The binder covered a surface of a DUF2250 domain-containing protein from Thermoprotei where helices presented leucines flanked by lysines, alongside loops from both ends of the chain. It met this surface mainly with its first helix and second strand.

Target sequence: MNFNYFRDLLKTLKNKEITSEDEKKVVLYFIKNISVGEILALRELEILGVKNPTRTIRSLILKGVLEKGEGCYNLAKDIREELFRLKHRGVIRI

Starting binder: MVEVEEIEPDDPGFDEAFKFLLQILQYSKDDIIIVLPDEEDNVRYEYRKKDGKWYRYRSPLEN

A model of the two together, with the target as the first chain:
Amino acid sequence: MNFNYFRDLLKTLKNKEITSEDEKKVVLYFIKNISVGEILALRELEILGVKNPTRTIRSLILKGVLEKGEGCYNLAKDIREELFRLKHRGVIRI
Amino acid sequence: MVEVEEIEPDDPGFDEAFKFLLQILQYSKDDIIIVLPDEEDNVRYEYRKKDGKWYRYRSPLEN
């Protein structure tokens, strides 16, 4: 009952089969930043300890967690719309 | 009026999807706040991550 606010987001994330530590770190990075230029994203993820950020991002794009834009990476539309709704309602502050 | 309890993010009593969210959020160095009102029990839960530990705050739900 008290998890109804997260249900769509959590179901979406759970279904994407995000399993490795590097994948979780990358997902957190894009939950915080949403859309980041490709060069900056790769540099920042390496600083944050992601060993192979290009490979990890590619994996998350294949799983539908991230999207590649023109010169950038984005949190997938379905995920970011749910996250925005939660933030607007004051349910989550990251 | 606010009750505070340290919690384990992998507590088996939590919904599995919620535990998965906490696994992702554990990598944040910033403080995190998740607010979960429970209108049936008239209670407001806040989950806060501070200094690598998770806490649950329980207070009455406001109208």

Every structure and outcome here was computed, and none was confirmed by experiment. Each variant was made from the parent sequence, meaning the best design so far. Residues belong to the binder unless marked as the target's.

## Tyr27 to Asp

Tyr27, in the helix, lay against target Glu21, Lys24 and Lys25. With Asp there, the variant was expected to bind more weakly than the parent sequence. No reliable pose emerged. A short carboxylate probably could not replace the ring's broad contact.

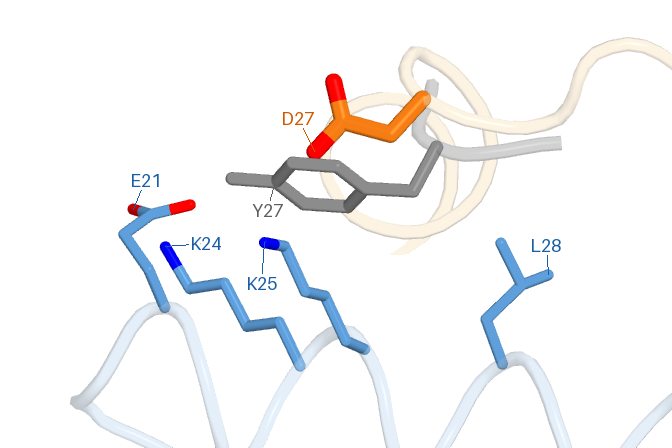
Tyr27 to Asp beside target Glu21, Lys24 and Lys25, with the old side chain gray, the new orange and the target blue. These views use one predicted model apiece and draw its polar contacts as dashes; the text counts only contacts that most of the models share.

## Phe20 to Leu

Helical Phe20 touched target Leu13, Lys14 and Ile18. The predicted interaction benefited greatly from Leu, and this variant became the parent sequence. Leu20 kept only target Leu13, but Ala17 gained target Lys14, and Phe18 moved from target Phe3 to Phe6 and Leu10. The smaller side chain may have let the helix settle better.

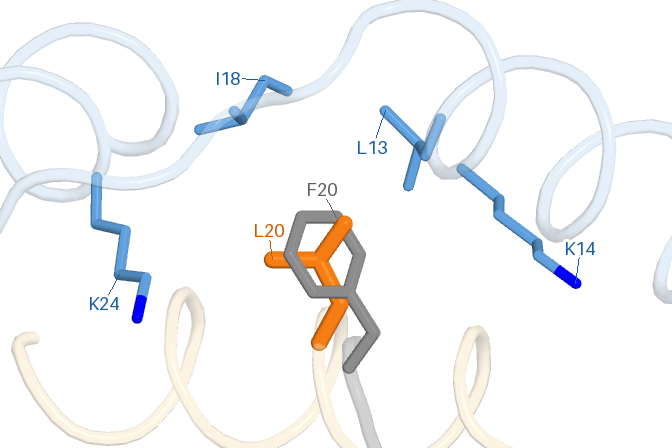
Phe20 to Leu beside target Leu13, Lys14 and Ile18.

## Leu25 to Asn

Leu25, in the helix, rested on target Ile94. With Asn substituted, predicted recognition deteriorated sharply. The binder had no dependable placement, perhaps because a polar amide suited this hydrophobic spot poorly.

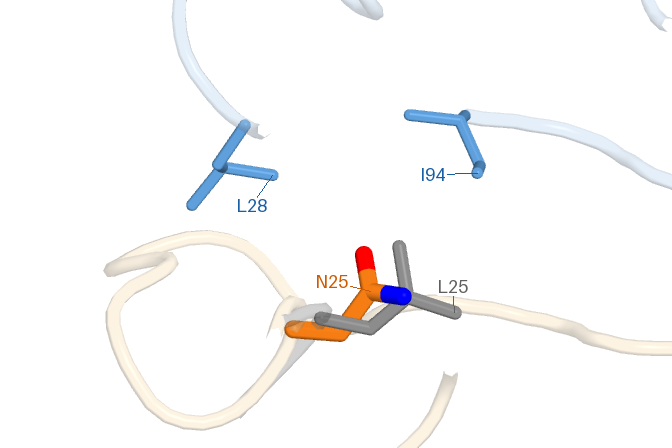
Leu25 to Asn near target Leu28 and Ile94.

## Leu21 to Lys

Helical Leu21 sat against target Phe6 and Leu10. When the binder took on Lys, its modelled engagement was severely impaired. The pose was uncertain, plausibly reflecting the cost of burying a charge among nonpolar groups.

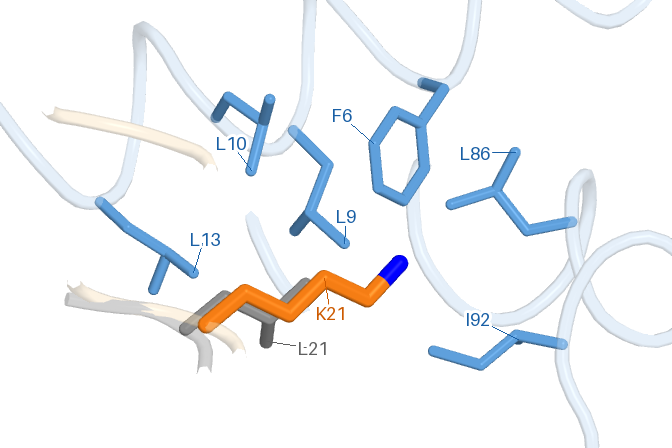
Leu21 to Lys, overlaid on the earlier pose, near target Phe6 and Leu10.

## Asp31 to Gln, Ile34 to Thr, Val35 to Met

Loop residue Asp31 grazed target Arg93. In the strand, Ile34 touched target Phe6 and Ile92, and Val35 shared a backbone hydrogen bond with target Val91. With all three substitutions, predicted affinity fell. Gln31 had no steady contact, Thr34 only brushed the target, and Met35 traded the hydrogen bond for target Phe3 and Phe6, suggesting disturbed strand pairing.

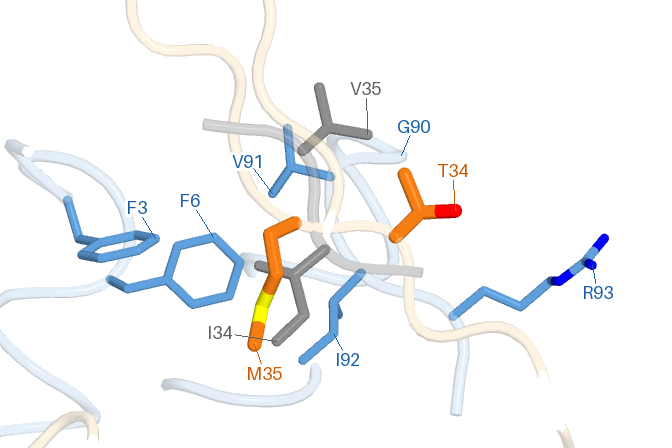
Ile34 to Thr and Val35 to Met near target Phe6, Val91 and Ile92.

## Leu25 to Gln, Asp31 to Gln, Leu36 to Ala

Leu25 met target Ile94, Asp31 skimmed target Arg93, and strand residue Leu36 touched target Phe6. The prediction: probably a much worse binder. No clear pose formed. Losing two leucines may have removed important hydrophobic packing, though no substitution was isolated.

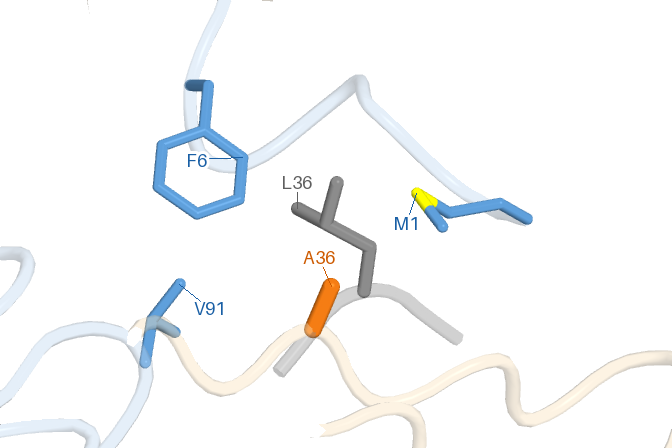
Leu36 to Ala near target Met1, Phe6 and Val91.

## Tyr27 to Asn

Tyr27 still spanned target Glu21, Lys24 and Lys25. The Asn variant was expected to bind less tightly than the parent sequence. Asn27 only grazed those residues and target Leu28. Since neutral Asn fell short as Asp had, the missing ring seemed a likelier cause than charge.

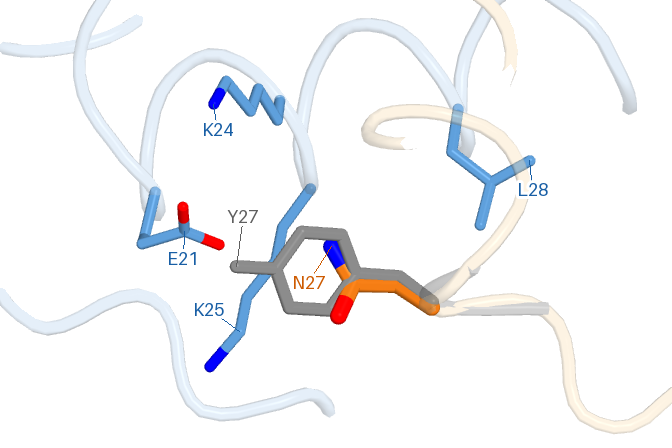
Tyr27 to Asn beside target Glu21, Lys24 and Lys25.

## Leu20 to Phe, Leu36 to Glu, Pro37 to Gly

Leu20 touched target Leu13, Leu36 met target Phe6, and strand residue Pro37 brushed target Phe3. The modelled interaction suffered badly, leaving no trustworthy pose. Restored bulk, a charge beside an aromatic ring and a looser backbone could each have contributed.

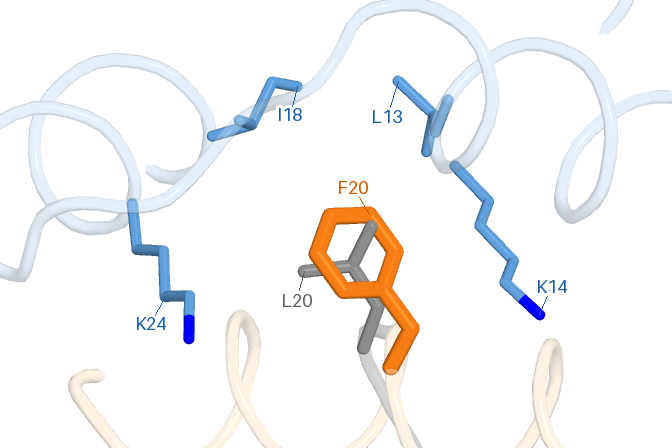
Leu20 to Phe beside target Leu13, Lys14 and Ile18.

## Ile24 to Tyr

Helical Ile24 nestled among target Lys24, Val27 and Leu28. With Tyr there, recognition was predicted to deteriorate greatly. The binder could not be placed reliably, and the ring was probably too large for this niche.

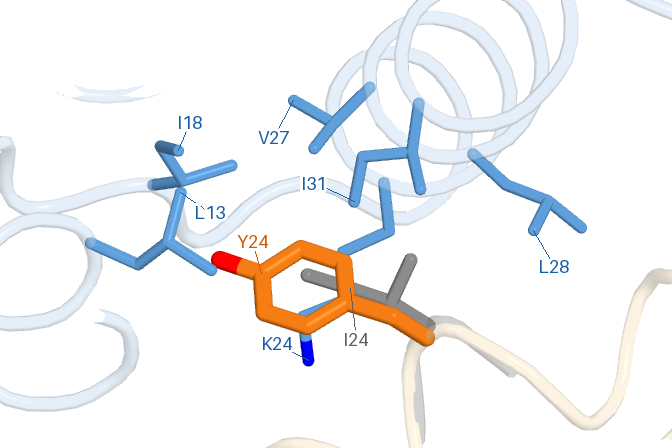
Ile24 to Tyr among target Lys24, Val27 and Leu28.

## Leu20 to Val, Leu25 to Gln, Ile34 to Val

Leu20 contacted target Leu13, Leu25 target Ile94, and Ile34 target Phe6 and Ile92. Once the binder took on these substitutions, its computed engagement was heavily impaired, with no settled pose. Shortening two hydrophobic side chains and making another polar likely eroded packing.

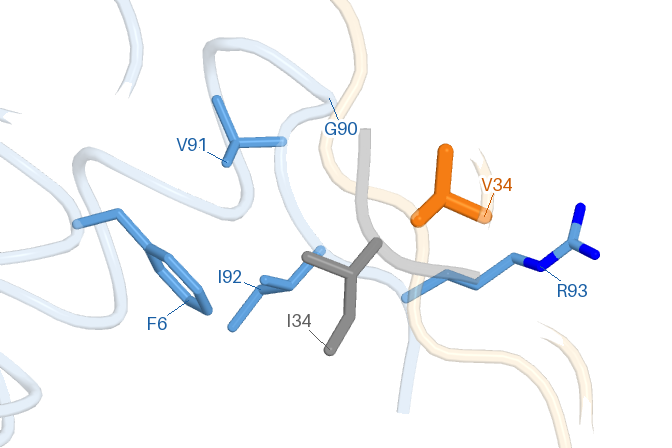
Ile34 to Val near target Phe6 and Ile92.

## Ile32 to Tyr

Strand residue Ile32 lightly touched target Arg93 and Ile94. When the binder carried Tyr, its predicted affinity fell steeply. Tyr32 leaned on target Ile94 while Leu25 lost that contact. The ring may have crowded the helix, although this exchange hardly explained so large a drop.

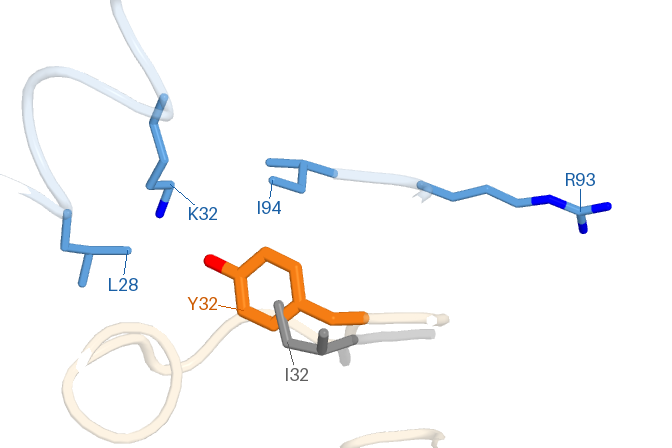
Ile32 to Tyr near target Arg93 and Ile94.

## Tyr27 to Gln, Ser28 to Ala, Leu36 to Trp

Tyr27 covered target Glu21, Lys24 and Lys25, loop residue Ser28 touched target Leu28 and hydrogen-bonded to target Lys32, and Leu36 met target Phe6. The computed verdict: probably a worse binder. Gln27 hydrogen-bonded to target Glu21, Trp36 reached target Asn4, Phe6 and Leu10, and Ala28 lost the serine's bond. The new contacts apparently did not repay the losses.

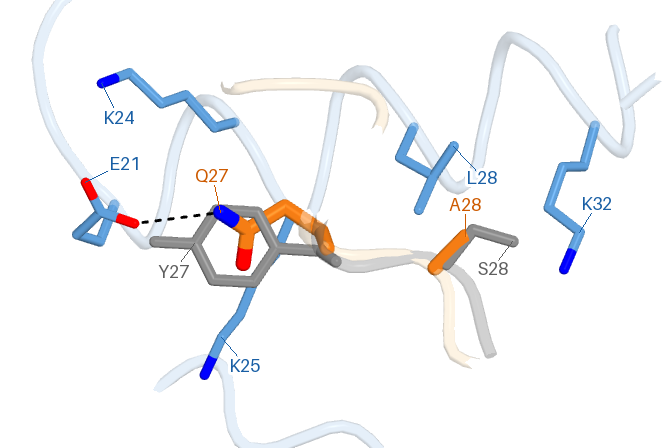
Tyr27 to Gln and Ser28 to Ala near target Glu21, Leu28 and Lys32.

## Ala17 to Gly, Ile33 to Thr, Val35 to Ile

Helical Ala17 touched target Leu10 and Lys14, while Ile33 and Val35 paired through their backbones with target Arg93 and Val91. This variant was expected to bind more tightly, and it became the parent sequence. Both backbone bonds survived. Gly17 and Thr33 gave up packing, but Ile35 added packing against target Val91, and Phe14, Asp15 and Glu16 gained target Met1, Phe3 and Lys14, respectively. A fuller fit along the strand or a reseated helix may have helped; the credit could not be divided.

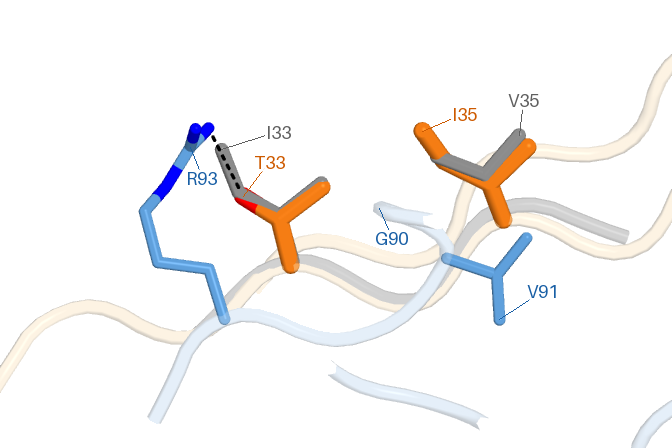
Ile33 to Thr and Val35 to Ile beside target Val91 and Arg93.

## Leu20 to Phe, Ile24 to Lys, Leu25 to Lys

Leu20 now touched target Leu13 and Ile18, Ile24 met target Lys24, Val27 and Leu28, and Leu25 met target Ile94. The predicted interaction suffered severely, and no credible pose remained. Two lysines facing a hydrophobic, lysine-rimmed surface were a plausible cause, alongside the bulkier Phe20.

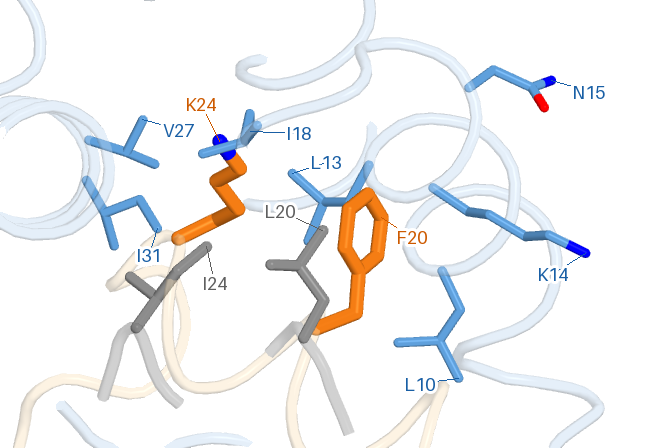
Leu20 to Phe and Ile24 to Lys, overlaid on the earlier pose, near target Leu13, Ile18 and Val27.

## Gln23 to Val, Leu25 to Ala, Asp38 to Asn

Helical Gln23 hydrogen-bonded to target Lys24, Leu25 touched target Ile94, and strand residue Asp38 met target Asn2. With these substitutions, modelled recognition deteriorated drastically. Placement was unreliable, perhaps because Val could not make that hydrogen bond and Ala left a cavity.

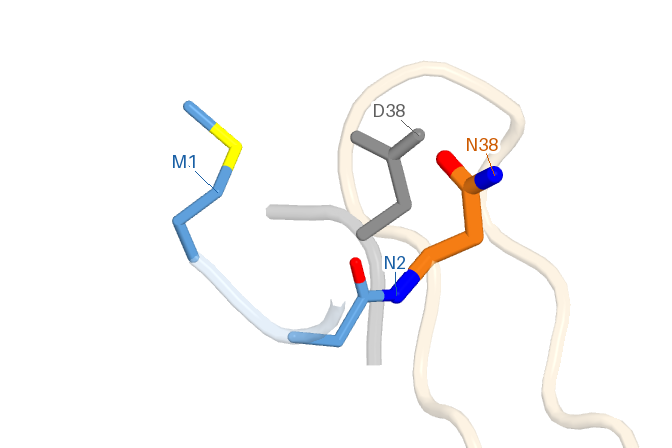
Asp38 to Asn near target Met1 and Asn2.

## Asn42 to Gly, Lys49 to Leu, Lys50 to Ile

These third-strand residues had no steady contact with the target. When the binder took on all three substitutions, its predicted engagement was enhanced, giving a new parent sequence. The replacements made no steady contact either. Elsewhere, Leu21 regained target Phe6 and Pro37 formed a backbone hydrogen bond to target Asn4, while Leu25 left target Ile94. The effect was presumably indirect, through the binder's fold.

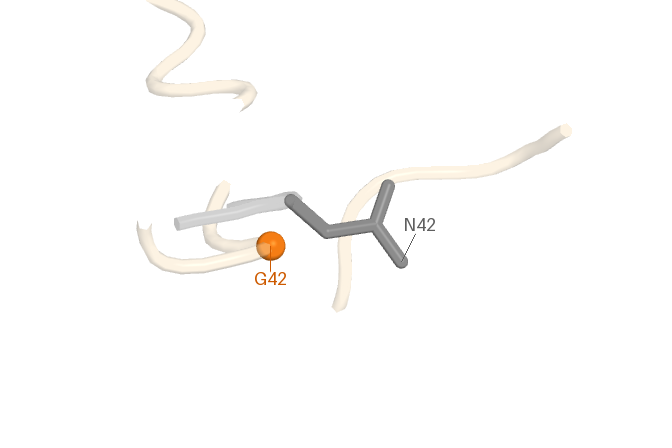
Asn42 to Gly, with no target residue close enough to draw.

## Glu62 to Pro

Loop residue Glu62 had no lasting target contact. With Pro there, predicted affinity held about steady, and the parent sequence was kept. Pro62 was equally uninvolved, which probably explained the tolerance, although Phe14 lost target Met1 and Pro37 lost its bond to target Asn4.

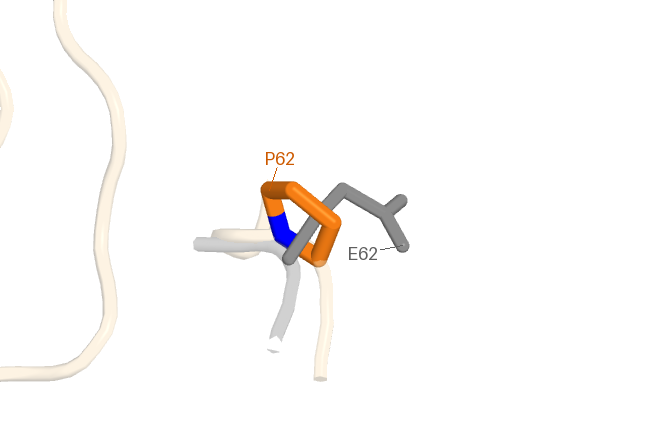
Glu62 to Pro, with no target residue close enough to draw.

## The resulting design

The best design, predicted to bind far better than the start, carried Ala17 to Gly, Phe20 to Leu, Ile33 to Thr, Val35 to Ile, Asn42 to Gly, Lys49 to Leu and Lys50 to Ile.

Final binder: MVEVEEIEPDDPGFDEGFKLLLQILQYSKDDITIILPDEEDGVRYEYRLIDGKWYRYRSPLEN

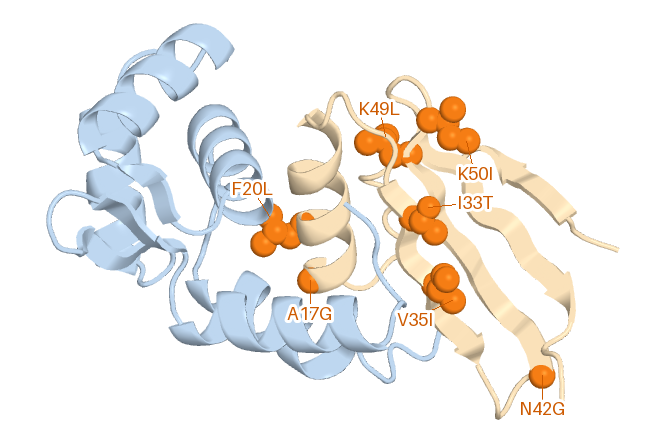
The final complex, with the target pale blue, the binder pale orange and the substituted side chains as orange spheres.

The predictions favored medium-sized aliphatic side chains along the helix: Leu20 against target Leu13 and Ile18, Leu21 against target Phe6, Leu10 and Leu13, and Ile24 against target Val27 and Leu28. They also favored keeping Leu25, despite its lost contact, and the Tyr27 ring across the charged rim. Polar links remained from Gln23 to target Lys24 and from Ser28 and Asp30 to target Lys32.

Along the strand, they favored backbone pairing of positions 33 and 35 with target Arg93 and Val91, and hydrophobic residues at 34 to 36, though that evidence came from combined substitutions. They argued against aromatic bulk at 20, 24 and 32, charge at 21, polar residues at 25, and short polar replacements at 27.